# Designing a nanobody against an ANTAR domain-containing protein

The target is an ANTAR domain-containing protein from Candidatus Scatomorpha.

Target sequence: MLVEEIRLVNRAKLILIKMRGMSEGEAHRFIVRSAMDRCVRKRAVAQEIIDYHEKYEEKRGSTRNAEGNSHRP

Starting nanobody, numbered sequentially along the chain: QVQLQESGGGLVQTGGSLRLSCKASGRTRGISSVAWSRQAPGKQREFVASINNLFGDPYYSGSVKGRFTVSRDNAKETVYLQMNDLKPEDSAVYYCAATVLVGDSYRVGTDEYWGRGTQVTVSS

The two are predicted to dock like this:
């Protein structure tokens, strides 16, 4: 349980650093503030970031297609 | 837990514009994204546009890209769909739907909430 949460949060931080240009501190604060503002756990925000990255940013980063698309939300 | 209310539909001529609103109420802080879909008579519901709450990134179907713009006003808890250069094939009932984060101690997940829809009719 705790190990999985740490893994999710760390992966979400790496995504934010790599894809959005955040420092580690900025990525940490983003996840914490988002969780607090939305009254959800940090692991929920981390999973949201991971899911967003898998659905949109990988394809955006690789293709730059600009077609917009009907990726499942 | 989340209630959505669409407004702004109506009758408009080809080439005209409409702006739809999707106002969210209830436990809106957990909203992860809002999407617009539409359904014309005899057809399946199809994706139109969406906007995520994390970064505000919009996404569009190919058929509306360049003509429609989705945006969000956090202070009003409202997502808009600006529809320009409307065509008869855009006629449909337009629905907004919210994906809402649900976190528990073991698993995270999402719930989905739908509005009742607003009719858009584009005349030739």
């Amino acid at each position: 349980m705790l190990v999985e949460e740490i893994r999710l949060v760390n992966r979400a931080k790496l995504i934010l650093i790599k894809m959005r240009g955040m420092s580690e501190g900025e990525a940490h604060r983003f996840i914490v503030r988002s969780a607090m503002d939305r009254c959800v756990r940090k692991r929920a925000v981390a999973q949201e970031i991971i899911d967003y990255h898998e659905k949109y940013e990988e394809k955006r980063g690789s293709t730059r297609n600009a077609e917009g698309n009907s990726h499942r939300p | 837990q989340v209630q959505l209310q669409e407004s702004g539909g109506g009758l408009v001529q080809t080439g005209g514009s409409l702006r739809l609103s999707c106002k969210a109420s209830g436990r809106t802080r957990g909203i992860s994204s809002v999407a617009w879909s539409r359904q014309a008579p005899g057809k399946q519901r199809e994706f139109v546009a969406s906007i995520n709450n994390l970064f505000g990134d919009p996404y569009y179907s190919g058929s509306v890209k360049g003509r429609f713009t989705v945006s969000r006003d956090n202070a009003k808890e409202t997502v808009y769909l600006q529809m320009n250069d409307l065509k008869p094939e855009d006629s449909a009932v337009y629905y907004c739907a919210a994906t809402v984060l649900v976190g528990d101690s073991y698993r995270v997940g999402t719930d989905e909430y739908w509005g009742r829809g607003t009719q858009v009719t584009v005349s030739s």

Every structure and binding outcome here is computed rather than measured.

## Trial 1: L101->K

What happens when L101, in the binder's CDR3, becomes lysine?

The variant underperforms in silico, and the starting design remains the incumbent. Leucine rests against target V40 and E48, whereas the lysine variant cannot be placed reliably. A positive charge near E48 looks attractive, but the loss of leucine's compact nonpolar surface may matter more.

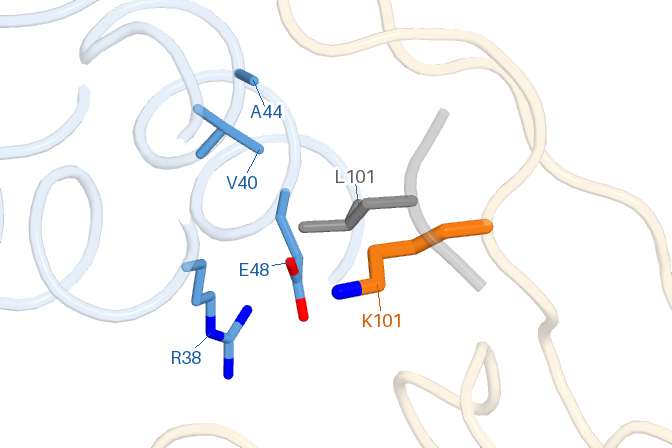
L101->K beside target R38, V40, A44 and E48, with the old side chain gray, the new one orange and target residues blue. Each close-up shows one of several predicted models, with close polar atoms joined by dashes; only those that persist from model to model count as bonds in the text.

## Trial 2: Y106->R

How does arginine fare in place of CDR3's Y106?

The ranking is essentially unchanged, so the incumbent stays. Tyrosine lies against target M1, while arginine finds no lasting partner and the binder repositions. The contact with M1 appears dispensable.

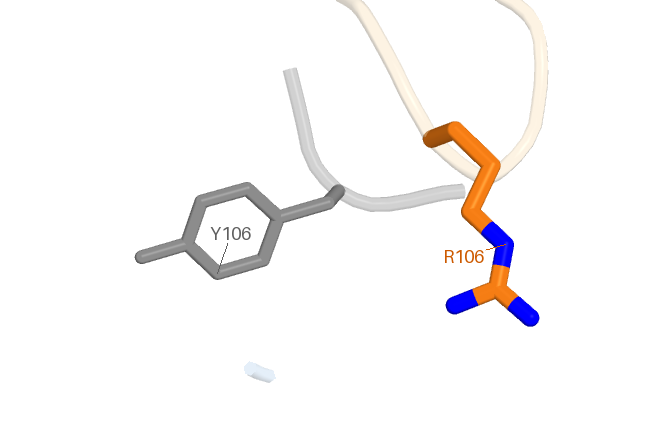
Y106->R, with the old binder laid onto the new pose and no target residue close enough to draw.

## Trial 3: G30->R + Y106->D

What comes of pairing arginine in CDR1 with aspartate in CDR3?

This pair ranks far higher and becomes the incumbent. Binder G30 only grazes target R38, but arginine reaches out to hydrogen-bond with the backbone of R38 and C39 and lean on V40. Binder D106 trades the M1 contact for a hydrogen bond from its own backbone to target R43. The pose also moves, and neither replacement can be credited alone.

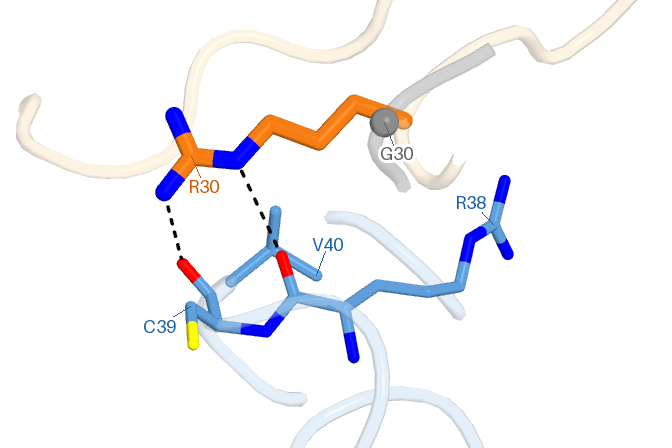
G30->R with target R38, C39 and V40.

## Trial 4: N52->L + R107->F

What if the binder's N52 (CDR2) and R107 (CDR3) both turn hydrophobic?

Binding is predicted to weaken sharply, and the incumbent stands. Leucine keeps asparagine's contact with target Y52 and adds Y56, while position 107 has no stable partner before or after. In the altered pose, binder D106 meets target M1. These added contacts do not explain the decline.

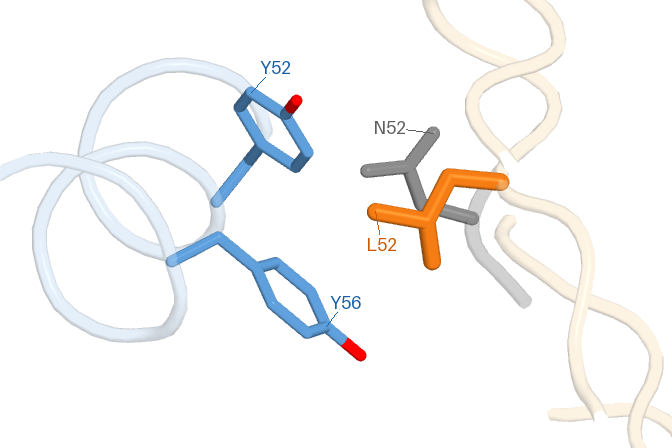
N52->L with target Y52 and Y56.

## Trial 5: N53->R

How does the design respond to arginine at CDR2 position 53?

It outperforms the incumbent in silico and takes its place. Asparagine merely brushes target R38, whereas the new residue hydrogen-bonds through its backbone to target Y52. That bond needs no arginine side chain, so the benefit may come indirectly from how the loop sits.

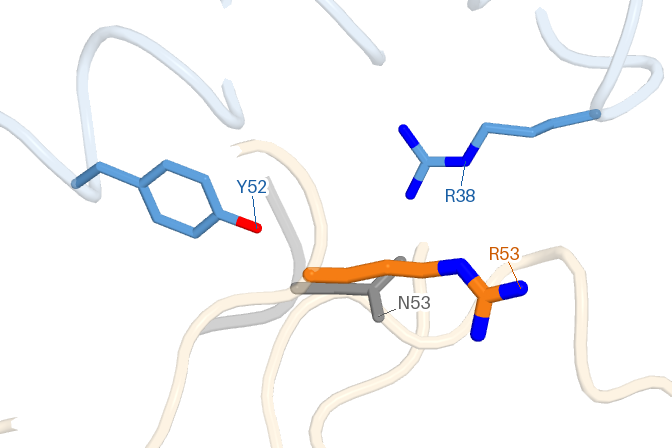
N53->R with target R38 and Y52.

## Trial 6: I31->V

What is the effect of shortening CDR1's I31 by one carbon?

Valine ranks lower and is discarded. Both residues make the same backbone hydrogen bond to target R38, so the contacts leave the result unexplained. Isoleucine's extra bulk may help support the loop.

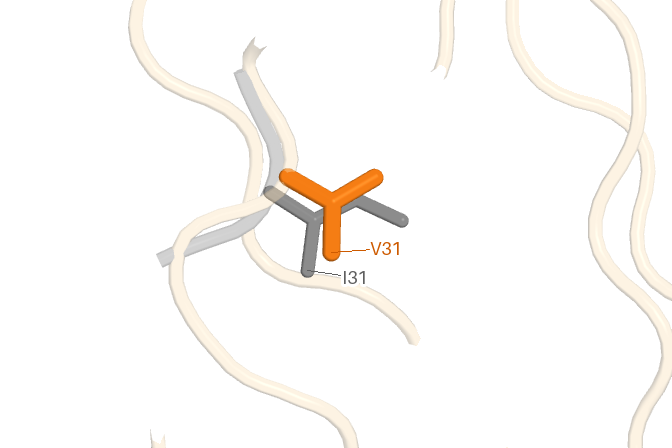
I31->V, with no target residue close enough to draw.

## Trial 7: R29->G + S50->Y

How does removing a CDR1 side chain combine with enlarging one in CDR2?

The combination underperforms badly in silico and is dropped. Binder G29 preserves the backbone hydrogen bond to target R38 but loses arginine's packing there. Binder S50 has no regular partner, and tyrosine only skims target Y52. The pose changes, bringing binder R53, S105 and V108 against target R38, R41 and A44, respectively. Which replacement is responsible is unclear.

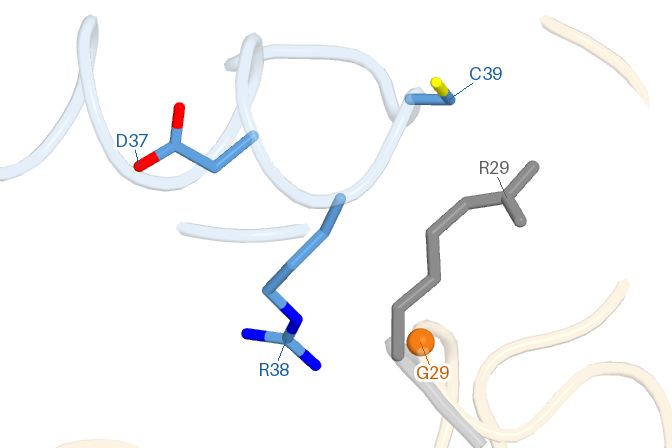
R29->G with target D37, R38 and C39.

## Trial 8: R29->G + P58->T

What if glycine at 29 comes instead with threonine at CDR2 position 58?

This version ranks higher and is the new incumbent. Binder G29 again keeps the backbone bond to target R38, and neither proline nor threonine at 58 holds a target contact.

As the pose adjusts, binder R53 settles against target R38, and binder D57 gains packing and a hydrogen bond with target Y52. Binder S32 loses its bonds to that tyrosine, and binder R30 its bond to target C39. Removing proline may let CDR2 reseat, though this is not tested alone. The arginine at 29 is evidently not essential.

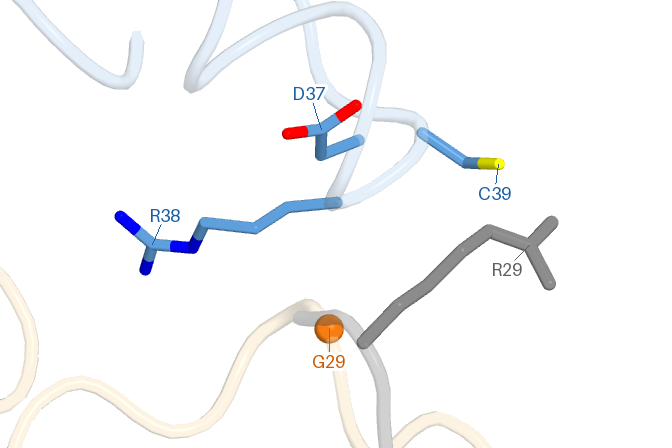
R29->G with target D37, R38 and C39.

## Trial 9: N52->L + R53->E

What follows from leucine at binder position 52 and a charge reversal at 53?

Predicted binding weakens greatly, so the incumbent is retained. Binder R53 lies against target R38 despite their like charges, yet glutamate hardly reaches R38 and forms no salt bridge. Leucine still touches target Y52, but in the shifted pose binder F55 and D57 lose packing and a hydrogen bond there, respectively. Binder G29 also loses its bond to R38. New contacts from binder R30, S32 and F55 apparently cannot compensate.

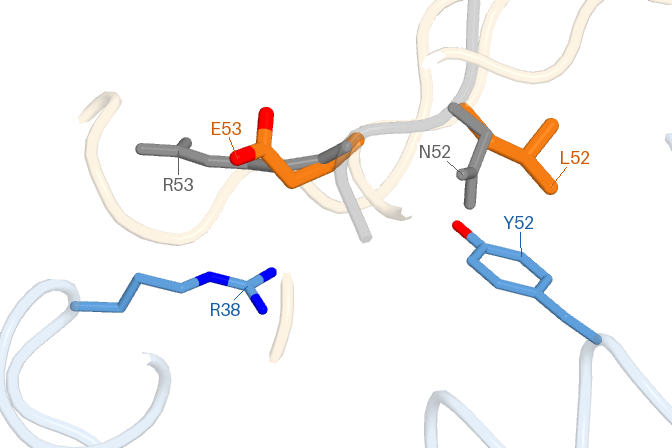
N52->L + R53->E with target R38 and Y52.

## Trial 10: G103->E + T110->R

How does CDR3 fare with a new negative and a new positive charge?

The design ranks about level with the incumbent, which stays. Neither original residue engages the target consistently. Binder E103 forms a salt bridge with target R41 and touches A44, while binder R110 pairs with target D51. The pose moves, and binder Y59 leaves target N69. Exposed salt bridges may gain little because they compete with water.

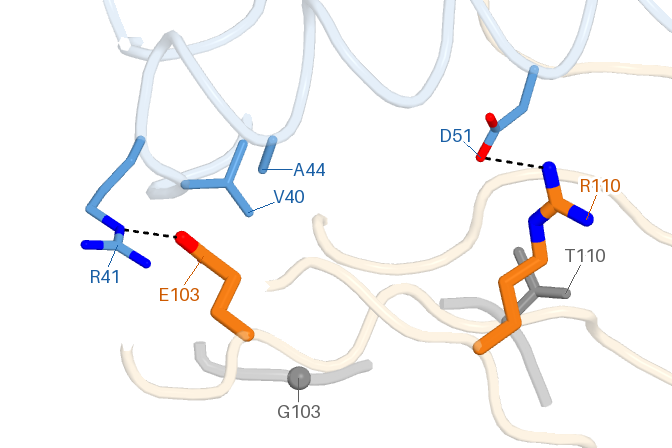
G103->E + T110->R with target V40, R41, A44 and D51.

## Trial 11: S32->N + F55->G

What happens with asparagine at CDR1 position 32 and glycine at CDR2 position 55?

The variant ranks far lower and is rejected. In the incumbent, binder S32 hydrogen-bonds to target E48, and binder F55 nestles among target L16, R20, F30 and Y52. The variant has no dependable predicted pose. Emptying that largely nonpolar pocket is a plausible cause, but the change at 32 could contribute.

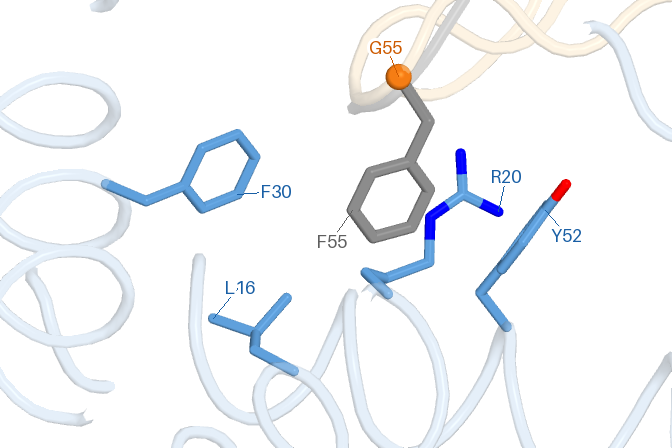
F55->G, with the variant laid onto the earlier design's pose, beside target L16, R20, F30 and Y52.

## Trial 12: N52->L + R53->N

How does leucine at binder position 52 fare with the original asparagine at 53?

It underperforms heavily in silico, leaving the incumbent in place. Leucine maintains contact with target Y52, but binder N53 only brushes target R38, E48 and Y52. The binder moves: its R30 gains bonds to the target backbone and its F55 reaches M22, while its F55 and Y59 lose interactions with target Y52. Every design containing N52->L falls far behind, which casts suspicion on leucine, although it never appears alone.

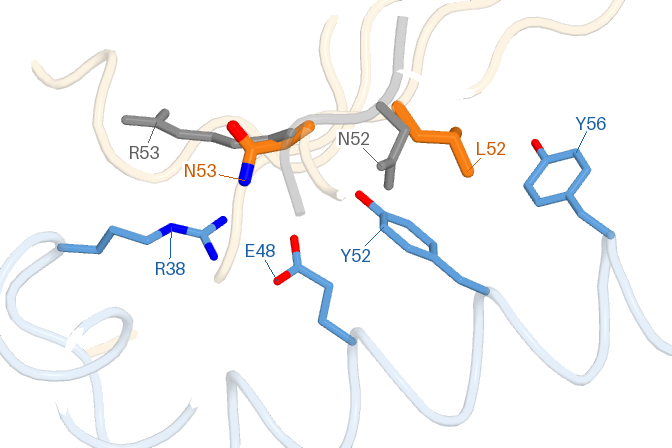
N52->L + R53->N with target R38, E48, Y52 and Y56.

## Trial 13: S32->T + F55->Y

What about conservative replacements at binder positions 32 and 55?

They are predicted to weaken binding severely and are not kept. With no trustworthy pose, neither the bond to target E48 nor the ring's place in the pocket can be confirmed. Threonine adds only a methyl group and tyrosine a hydroxyl, so at least one site seems to demand a close fit.

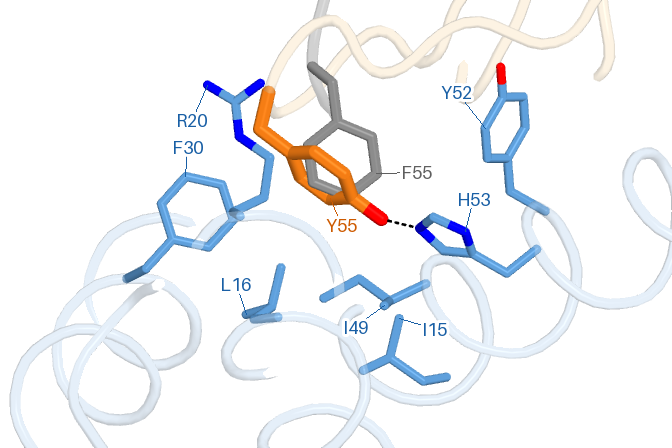
F55->Y with target I15, L16, R20, F30, I49, Y52 and H53.

## Trial 14: S50->Y + G103->E

What results from combining tyrosine in CDR2 with glutamate in CDR3?

The pair is predicted to strengthen binding and becomes the incumbent. Both positions previously lack a stable partner. Binder Y50 now lies against target Y52, Y56 and P73, ring-shaped side chains that suit an aromatic neighbor. Binder E103 forms a salt bridge with target R41 and touches A44, and binder V108 gains contact with target R43. Each replacement has appeared in a pair that brought no gain, so context probably matters.

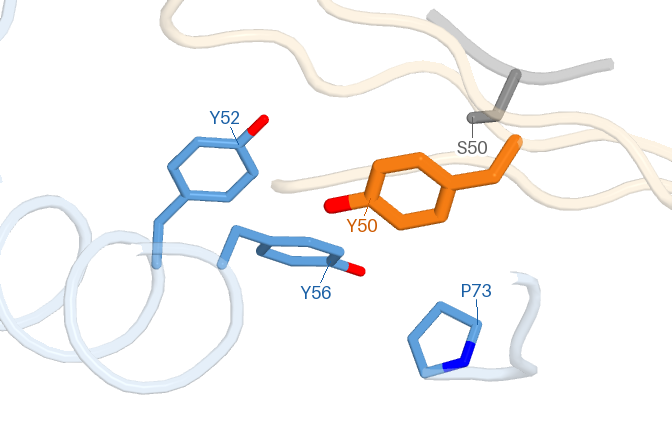
S50->Y with target Y52, Y56 and P73.

## Trial 15: A35->V + D57->Y

How do larger side chains fare at CDR1 position 35 and CDR2 position 57?

They rank much lower, and the incumbent holds. Position 35 stays out of regular contact. Binder D57 forms salt bridges with target R20 and R60 and hydrogen-bonds to Y52, whereas tyrosine offers a hydrogen bond to R20 and packing on Y56. In the new pose, binder Y59 loses its hold on target Y52 and Y56, although binder D106 bonds to target R43. Losing the negative charge between arginines is the likeliest cause, but valine may share the blame.

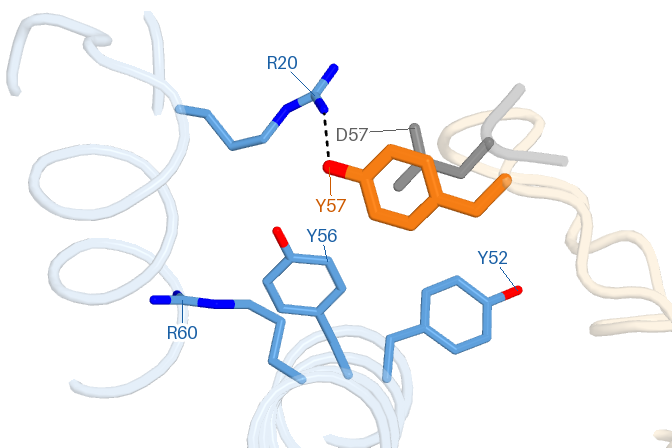
D57->Y with target R20, Y52, Y56 and R60.

## Trial 16: G29->R + L54->T

What happens when binder position 29 regains arginine and CDR2's L54 becomes threonine?

Predicted binding is much weaker, and both replacements are dropped. Binder R29 adds packing on target R38 and a bond to the backbone of D37. Binder L54 spans target F30, E48 and I49, but threonine reaches only F30. Binder R30 and F55 gain contacts, while I31, S32 and Y50 lose some. Since earlier incumbents carry R29, the smaller, more polar residue at 54 is the stronger suspect.

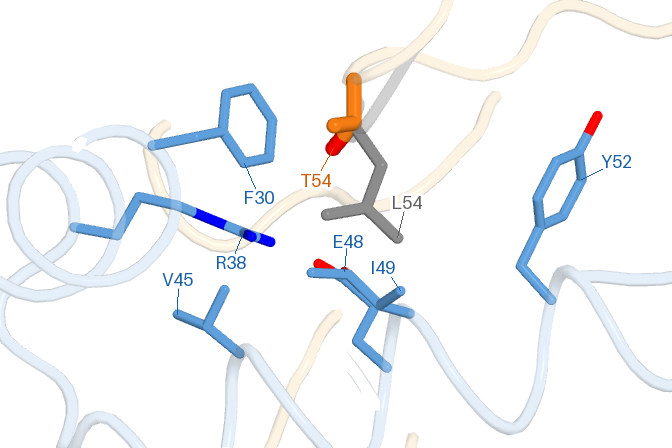
L54->T with target F30, R38, V45, E48, I49 and Y52.

## Trial 17: L101->Y + E103->Q

How does CDR3 respond to a ring at 101 and a neutral amide at 103?

The variant ranks lower, so the incumbent is unchanged. Binder Y101 extends leucine's contact with target E48 to Q47 and D51, hydrogen-bonding to the latter. Binder Q103 touches target V40 and bonds to the backbone of R41, but gives up the salt bridge. Binder F55 gains target H53, while binder S32 loses its bond to E48 and binder Y50 and L54 lose some packing. Either the missing charge or crowding by tyrosine could be responsible.

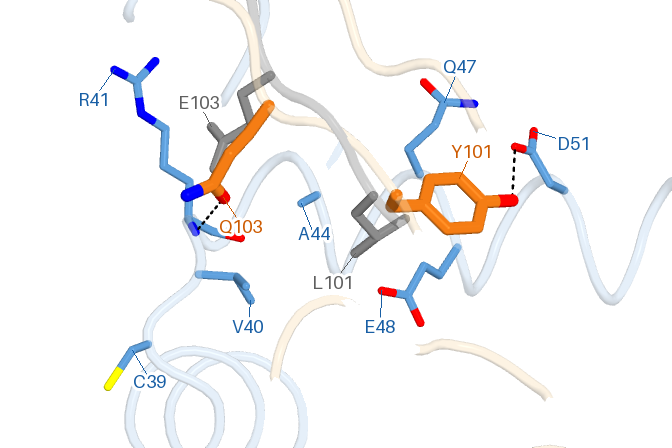
L101->Y + E103->Q with target C39, V40, R41, A44, Q47, E48 and D51.

## What this target wants from a binder

The best design comes from trial 14. It carries R29->G + G30->R + S50->Y + N53->R + P58->T + G103->E + Y106->D, ranks far higher than the start and has a confidently predicted interface.

Final sequence: QVQLQESGGGLVQTGGSLRLSCKASGRTGRISSVAWSRQAPGKQREFVAYINRLFGDTYYSGSVKGRFTVSRDNAKETVYLQMNDLKPEDSAVYYCAATVLVEDSDRVGTDEYWGRGTQVTVSS

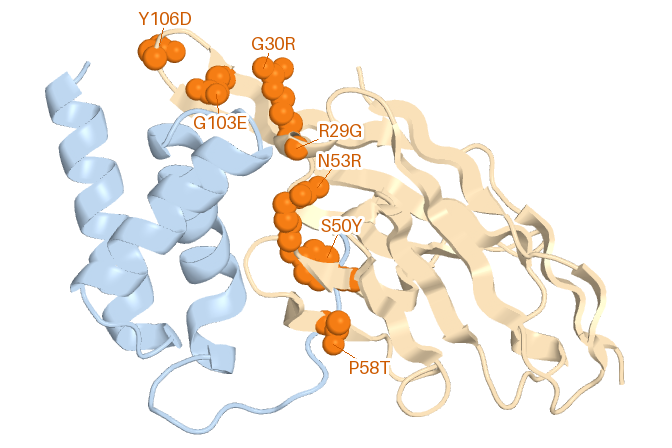
The whole final complex, with the target pale blue, the binder pale orange and side chains that differ from the start as orange spheres.

The predictions favor an interface centered on CDR2. Hydrophobic binder residues L54 and F55 cover the target patch around L16, F30 and I49, and acidic D57 pairs with target R20 and R60. Aromatic Y50 and Y59 meet target Y52 and Y56. Asparagine is preferred at binder position 52, and arginine at 53 despite the nearby target R38.

In CDR1, the models favor backbone bonds from positions 29 and 31 to target R38, isoleucine at 31, and a small serine at 32 bonding to target E48. In CDR3, they favor leucine at 101 against E48 and glutamate at 103 facing target R41, with V108 resting on target R43, A44 and Q47. Binder R30, T58 and D106 arrive in improved designs but hold no steady final contact, so their roles are uncertain.

The predictions argue against lysine at 101 and valine at 31. From paired replacements, they also caution against leucine at 52, shrinking 54, removing the charge at 57 and altering 32 or 55. Extra contacts or salt bridges alone do not ensure stronger predicted binding, especially when the existing CDR2 contacts are disturbed.